A binder for this site has to cover exposed nonpolar side chains on helices while accommodating the acidic side chains and backbone groups of neighboring loops, which give up water when buried. The target is a response regulatory domain-containing protein from Pseudomonadota, and the binder is a nanobody of 113 residues. All structures and binding effects here come from computation, not from laboratory measurement.

Target sequence: MRILLVDDDPFMLSMLADMLEDLGQLNVRSESDARQALLVLPQYRPDLLVCDLSMPEMDGIEFLRKAADSHFGGTVALLSGMDAGIRQAAETLARAHGLTLLGTIAKPATPAALAELLTQAAARRAG

Starting nanobody: DVQLVESGGGLVQPGGSLRLSCAASESISSLVLVAWYRQGPGEQRELVAVIWRSGITYYADSVKGRFTISRDNAKNMVYLLMSNLRPEDTAVYYCNRDYNSPWGQGTQVTVSS

Computed backbone of the complex, before any changes:
């Protein structure tokens, strides 16, 4: 399973990558710039995209819309410290663009939440 | 730190229109989003509409087609234009940037014949 992490906070990226490695994930790539992440998508072809909603130059909703326009075929999860209503609004918008959204993980992410996400991602790939 | 203040509420008849204003203390162009919420009598606060910095908007199903959120970066204002108002739209309306920011006092909208 190839995983792409997109978040402007390098500490968050490092922490998430470490948690995923501890959960046995060996193919994890991090991008701190949403525009660079868009260039990476067709080359890396991640099975799971974990994207922050709050990024300074391109918010996560705009990023996901552009990923959908590029025909991203993997699954998506949102990572956010925003309230539940905003997270649900973002999920609705992502699904409206045809993305396969697994859900939203509240910051701070926990190993248990990531493990559940990985289980869902694996099940969706098998199905 | 950007502070947001609501205004423009009032008493209106069913079918009427009202424009709420959300005034920012500093530039709104630095905010990822601004959202309107409402809390009716005895209810929990619920999301009504969102405008992201990119201009993308979201509306709750109960208001879609009747409410319009917009922003004016030059005036540091976000607006909620409410049309075809119904009694169930009666609530205190709040604007906020995200869940971590303090809530303002809100502005009361009452729809009654």
């Amino acid at each position: 399973m190839r995983i792409l992490l997109v978040d402007d906070d390098p500490f968050m990226l490092s922490m998430l990558a470490d948690m995923l490695e501890d959960l046995g994930q060996l193919n994890v790539r991090s991008e701190s710039d949403a525009r660079q992440a868009l260039l990476v998508l067709p080359q890396y072809r991640p099975d799971l995209l974990v994207c922050d909603l709050s990024m300074p130059e391109m918010d996560g909703i705009e990023f996901l819309r552009k990923a959908a326009d590029s025909h991203f075929g993997g699954t998506v999860a949102l990572l956010s410290g925003m309230d539940a209503g905003i997270r649900q609004a973002a999920e609705t918008l992502a699904r409206a663009h045809g993305l396969t959204l697994l859900g939203t993980i509240a910051k701070p992410a926990t190993p248990a939440a990531l493990a559940e996400l990985l289980t869902q991602a694996a099940a969706r790939r098998a199905g | 730190d950007v502070q947001l203040v609501e205004s423009g509420g009032g008493l209106v008849q069913p079918g009427g229109s009202l424009r709420l204003s959300c005034a920012a203390s500093e530039s709104i162009s630095s905010l990822v989003l601004v959202a309107w919420y409402r809390q009716g009598p005895g209810e929990q606060r619920e999301l009504v509409a969102v405008i992201w910095r990119s201009g993308i908007t979201y509306y709750a199903d109960s208001v879609k087609g009747r409410f319009t959120i917009s922003r004016d970066n030059a005036k540091n204002m976000v607006y909620l234009l409410m049309s075809n108002l119904r009694p169930e739209d009666t609530a205190v309306y709040y604007c906020n940037r995200d869940y971590n920011s303090p809530w303002g006092q809100g502005t009361q909208v009452t729809v009654s014949s």

Numbering runs sequentially along each chain, not by an antibody scheme. Target residues are labeled as such, and all others belong to the binder.

The first round makes Ile56Trp and Asp98Asn, and predicted binding is worse than that of the starting design. In CDR2, Ile56 touches only target Ile61, while tryptophan also reaches target Arg65, Leu93 and His97. In CDR3, Asn98 trades a glancing contact with target Asp83 for packing on target Met82. Nearby, Trp52 gains target Ala90 but loses target Asp59, and Val32 loses target Met82. Neither substitution can be blamed alone.

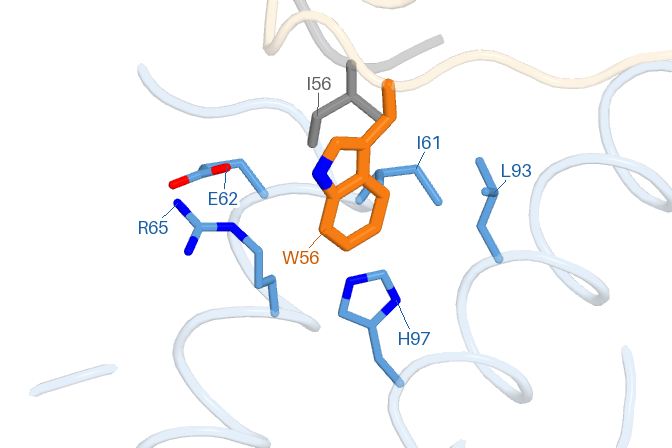
Ile56Trp near target Ile61, Arg65, Leu93 and His97, with the old side chain gray, the new one orange and target residues blue. Throughout, dashed lines are the polar contacts of just the one model drawn; the discussion ignores those that don't recur across predictions.

With Leu33Trp and Tyr58Ala, modelled binding drops sharply, and no reliable complex emerges. Leu33 in CDR1 normally rests on target Met82 and Ile86, and Tyr58 in CDR2 covers target Ala89, Thr92 and Leu93. Tryptophan may crowd the first patch, or alanine may leave the second bare.

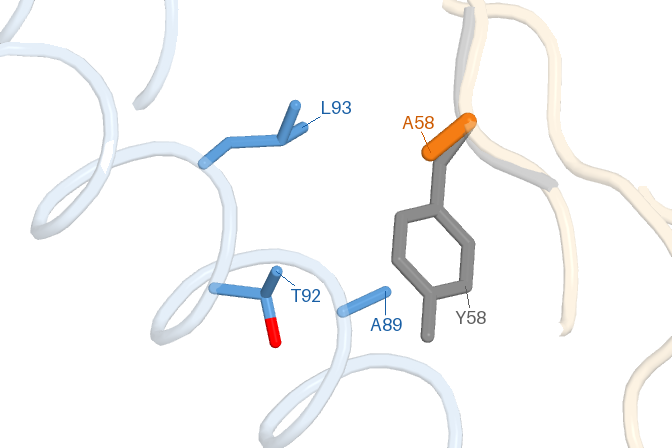
Tyr58Ala, laid onto the earlier pose, with target Ala89, Thr92 and Leu93.

Next come Arg53Tyr and Tyr58Leu, and the predicted interaction suffers badly, again without a dependable pose. The pair removes the CDR2 arginine that hydrogen bonds to the backbone of target Met55 and Pro56, along with the ring at 58. Either loss could matter.

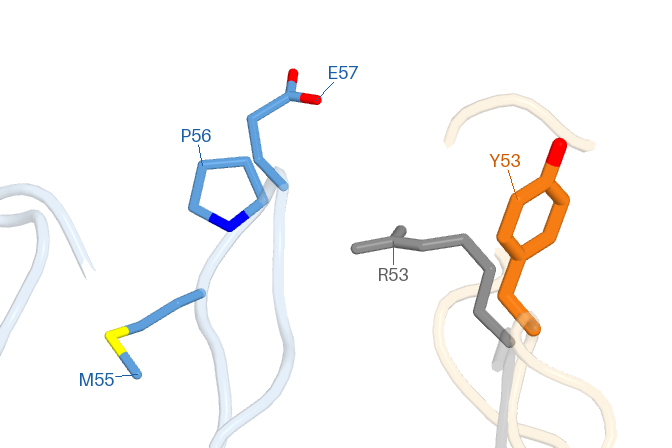
Arg53Tyr, laid onto the earlier pose, with target Met55, Pro56 and Glu57.

For Tyr99Arg, the computed effect is neutral. This CDR3 tyrosine packs on target Asp83, whereas arginine finds no lasting partner despite its complementary charge. The ring's contact seems dispensable, and the starting design stays.

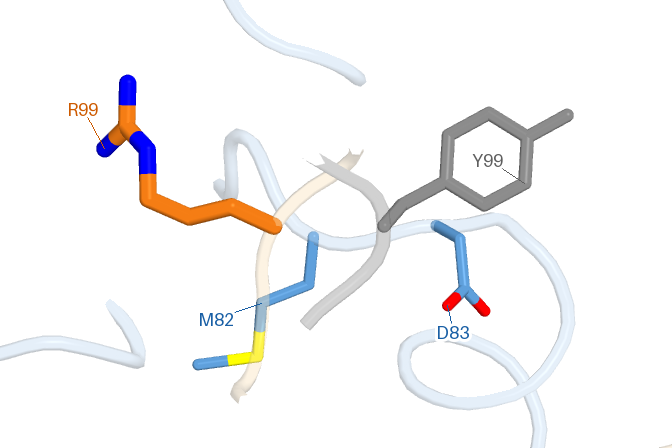
Tyr99Arg beside target Met82 and Asp83.

After Tyr58Phe, predicted binding is on par with the best design so far. Phenylalanine covers the same target Ala89, Thr92 and Leu93, suggesting that the hydroxyl adds little. The substitution is not kept.

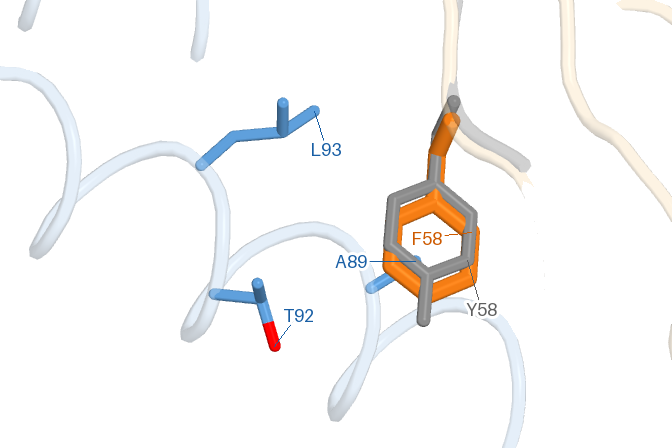
Tyr58Phe against target Ala89, Thr92 and Leu93.

With Ile28Leu, binding holds steady in the model. Neither side chain at this CDR1 position keeps in touch with the target, and Ile28 stays.

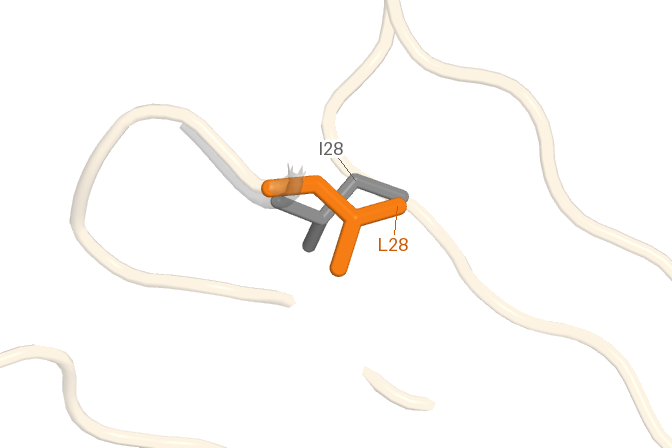
Ile28Leu, with no target residue close enough to draw.

The next round pairs Trp52Met with Arg53Gln, and the predicted interaction benefits. Trp52 packs on target Asp59, Ile61 and Leu93, but methionine retains only the first. Gln53 gives up arginine's hydrogen bonds and merely grazes target Met55, Glu57 and Asp59. Meanwhile, binder Ser54 gains a backbone hydrogen bond to target Asp59, so smaller side chains may let CDR2 settle against that loop. Both substitutions are carried forward, with the credit unresolved.

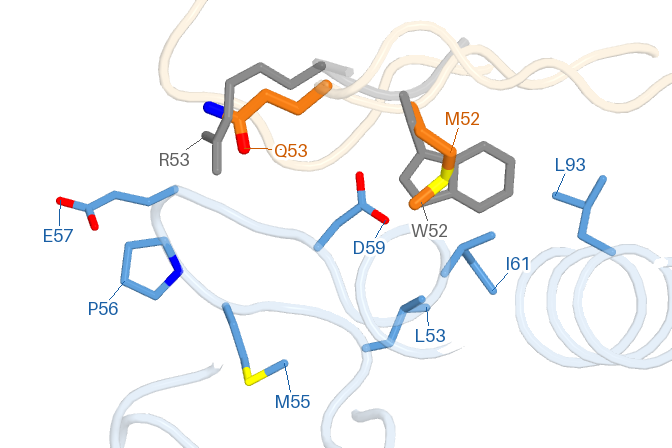
Trp52Met and Arg53Gln among target Met55, Pro56, Glu57, Asp59, Ile61 and Leu93.

For Thr57Trp with Asp98His, the computed effect is strongly unfavorable, and the binder cannot be placed with confidence. Thr57 in CDR2 only brushes target Leu93, while Asp98 now packs on target Met82, close to the like charge of target Asp83. Either new ring might fit poorly.

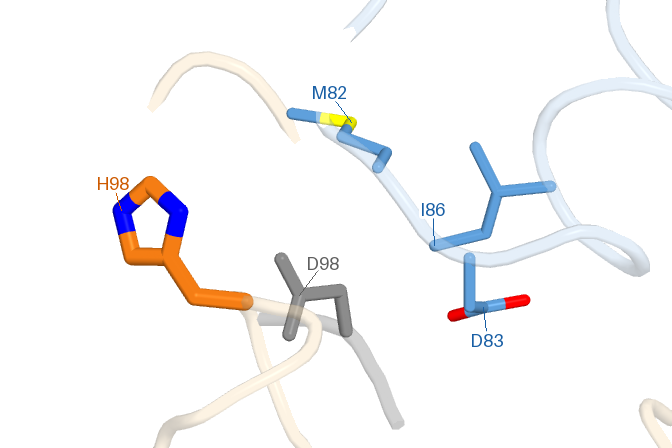
Asp98His, laid onto the earlier pose, with target Met82, Asp83 and Ile86.

After Val32Thr and Tyr58Trp, predicted binding is better than that of the best design so far. In CDR1, threonine preserves valine's branched shape and its packing on target Ser54 and Met82, while adding contact with target Leu53 and a hydrogen bond to target Ser54. Trp58 offers a broader ring to the same helical patch as tyrosine. Met52 also gains target Ile61, and Asp98 packs on target Asp83. Both substitutions are kept.

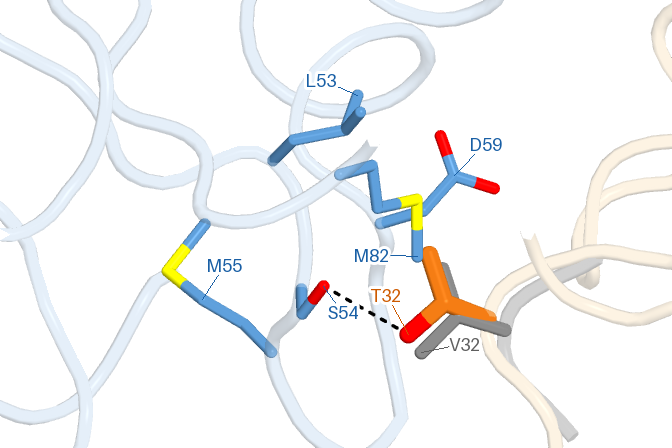
Val32Thr beside target Leu53, Ser54 and Met82.

With Trp58Tyr and Asp98Asn, modelled binding falls steeply. Tyrosine still covers target Ala89, Thr92 and Leu93. Asn98 keeps target Met82 but loses both the packing on target Asp83 and a hydrogen bond to its backbone, and Met52 slips off target Ile61. The pair leaves each substitution's share unclear.

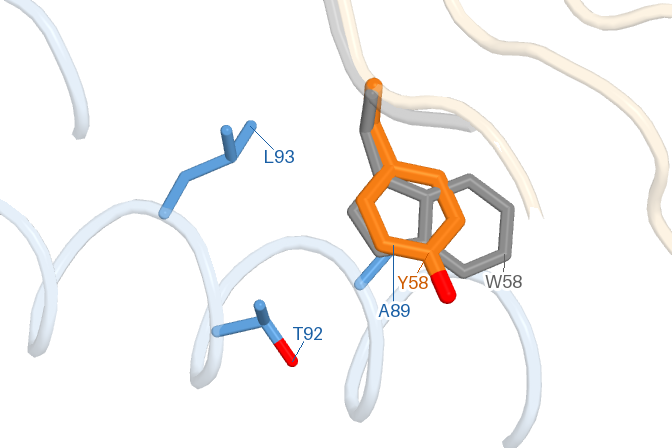
Trp58Tyr against target Ala89, Thr92 and Leu93.

Under Leu33Gln alone, the predicted interaction suffers heavily, and no trustworthy pose remains. A polar amide replaces the hydrocarbon lying on target Met82 and Ile86, which probably cannot repay the cost of stripping its water.

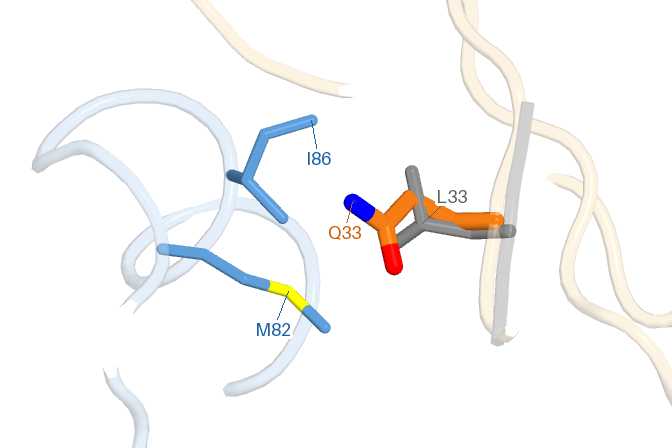
Leu33Gln facing target Met82 and Ile86.

For Thr32Leu with Leu33Phe, the computed effect is markedly unfavorable, and the placement is again uncertain. Position 32 loses the hydroxyl available to target Ser54, and both neighbors grow around target Met82. Staying nonpolar at 33 does not rescue this pair, perhaps because space is limited.

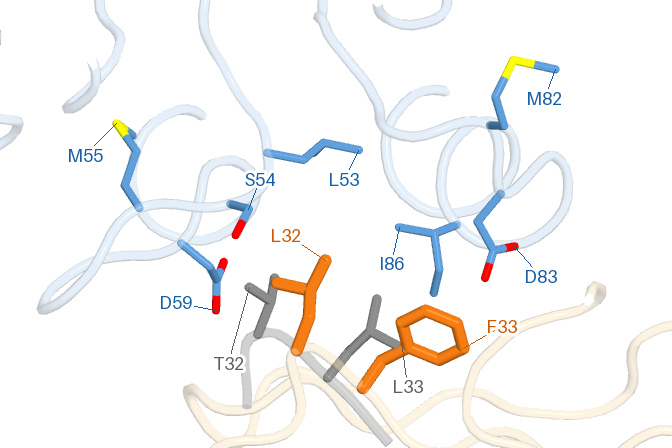
Thr32Leu and Leu33Phe near target Leu53, Ser54, Met82 and Ile86.

After Asp98Asn by itself, predicted binding is worse than that of the best design so far. Asparagine removes the like-charge pairing with target Asp83 and keeps both its backbone hydrogen bond and the contact with target Met82. It loses only the packing on target Asp83, so the contacts explain little. The steeper fall when Trp58Tyr accompanies it suggests that Trp58 contributes too.

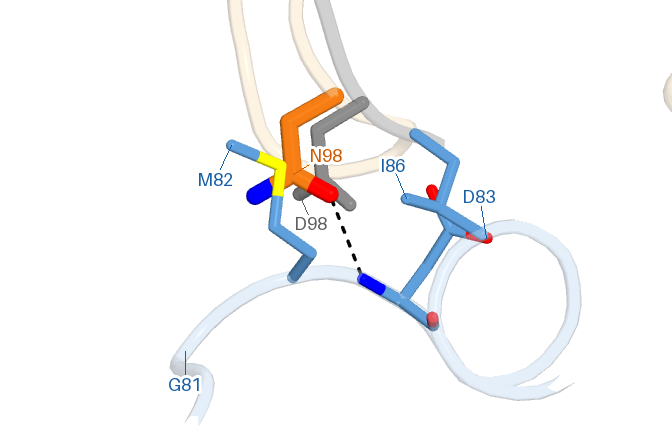
Asp98Asn beside target Gly81, Met82, Asp83 and Ile86.

With Thr32Leu and Ile56Leu, binding drops in the model. Leu32 keeps threonine's packing and reaches target Asp59, but cannot hydrogen bond to target Ser54. Leu56 holds target Ile61 while losing target Leu93, and Met52 loses target Ile61. A pose survives with Leu32 here, hinting that Phe33 is the more disruptive member of the earlier pair.

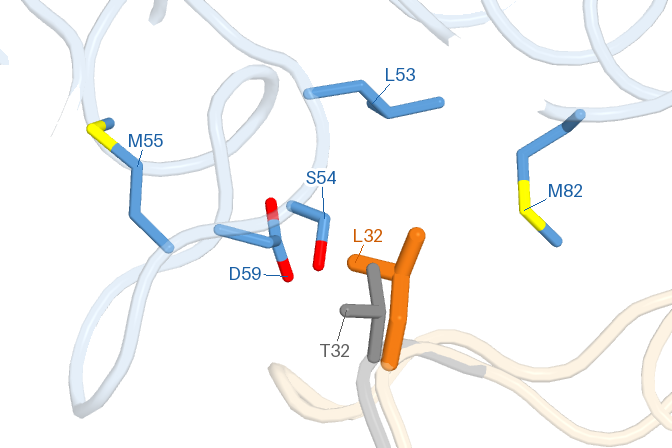
Thr32Leu among target Leu53, Ser54, Asp59 and Met82.

Under Ile56Glu, the predicted interaction benefits. Glutamate gives up isoleucine's packing on target Ile61 and Leu93 for a hydrogen bond to target His97, and Gln53 gains packing on target Asp59. A well-placed acceptor seems to suit this spot better than hydrocarbon does. Glu56 is carried forward.

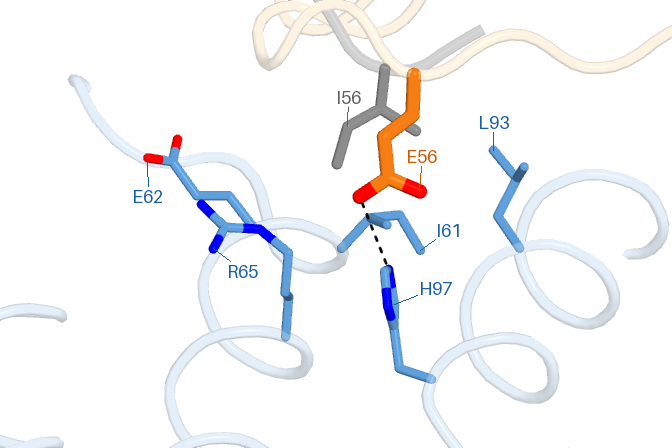
Ile56Glu near target Ile61, Arg65, Leu93 and His97.

For Leu33Ile with Ser54Arg, the computed effect is strongly unfavorable. Arg54 in CDR2 keeps serine's contacts and adds a salt bridge to target Glu62, while Met52 gains target Ala90 and Glu56 gains target Leu93. However, Ile33 trades target Ile86 for target Leu53, and Thr32 loses target Leu53 and Ser54, hydrogen bond included. The disturbance of CDR1 plausibly outweighs the gains, though neither substitution is isolated.

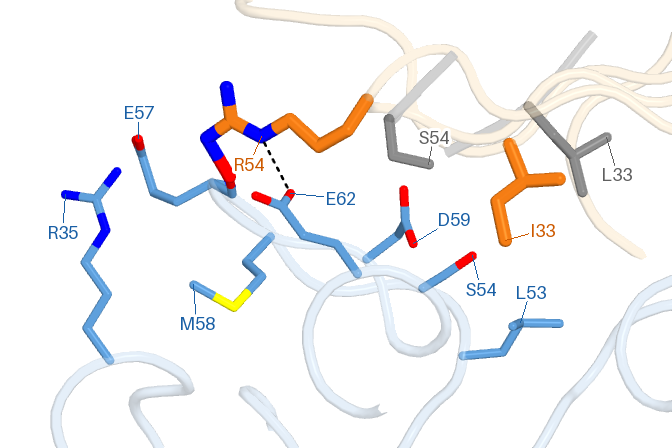
Ser54Arg and Leu33Ile with target Leu53, Ser54, Asp59 and Glu62.

After Asp98Arg, predicted binding is far worse than that of the best design so far. A positive charge might seem suited to target Asp83, yet arginine forms no salt bridge and loses the hydrogen bond to that residue's backbone, keeping only target Met82. Local fit appears to matter more than charge complementarity.

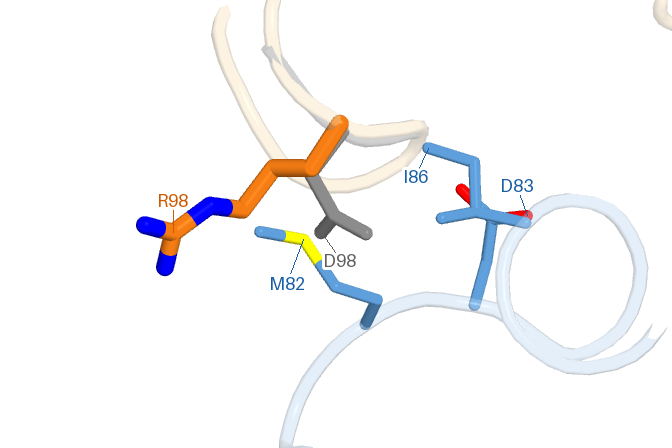
Asp98Arg beside target Met82, Asp83 and Ile86.

With Gln53Asn and Glu56Met, modelled binding declines. Gln53 packs on target Asp59 and makes backbone-mediated hydrogen bonds with it, whereas the shorter asparagine hardly reaches it. Met56 packs on target Ile61, Glu62 and His97 but gives up the hydrogen bond, and Met52 loses target Ile61. Either polar loss could account for the decline.

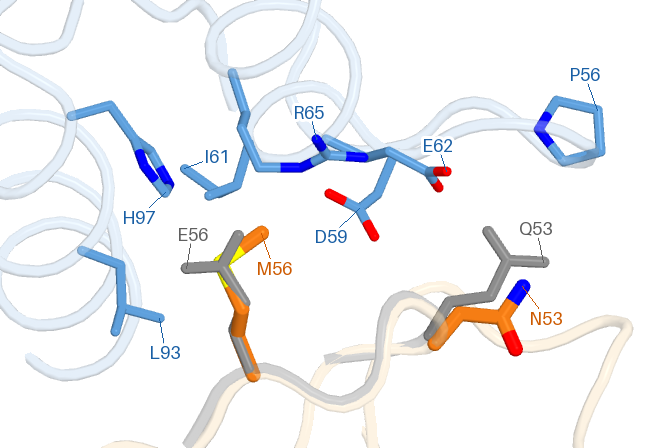
Glu56Met and Gln53Asn near target Asp59, Ile61, Glu62 and His97.

The best design overall carries Val32Thr, Trp52Met, Arg53Gln, Ile56Glu and Tyr58Trp. It is predicted to bind far better than the start, with a confidently modelled interface.

Final nanobody: DVQLVESGGGLVQPGGSLRLSCAASESISSLTLVAWYRQGPGEQRELVAVIMQSGETWYADSVKGRFTISRDNAKNMVYLLMSNLRPEDTAVYYCNRDYNSPWGQGTQVTVSS

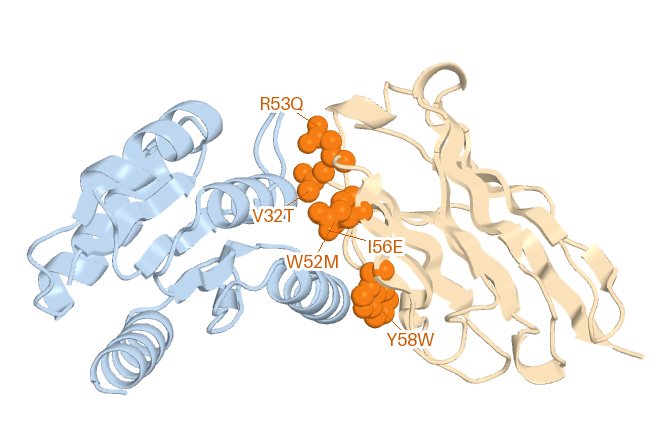
The whole final complex, with the target pale blue, the binder pale orange and side chains that differ from the start as orange spheres.

On the target's nonpolar surface, the predictions favor leucine at 33 against target Met82 and Ile86, flexible methionine at 52 against target Ile61 and Leu93, and an aromatic ring at 58, preferably tryptophan, over target Ala89, Thr92 and Leu93. The framework, left unvaried, supplies Leu47 against target Gly85 and Ile86 and a hydrogen bond from Tyr37 to target Asp83.

Around this packing, they favor polar groups of the right reach: Thr32 for target Ser54, Gln53 and the backbone of binder Ser54 for target Asp59, Glu56 for target His97, and Asp98 for the backbone of target Asp83. The preferences at 32, 52, 53 and 58 rest on paired substitutions and are less certain. Positions 28 and 99 tolerate the changes tried. The predictions argue against replacing Leu33 or Asp98, removing the ring at 58, or choosing a side chain merely for extra contacts or an opposite charge.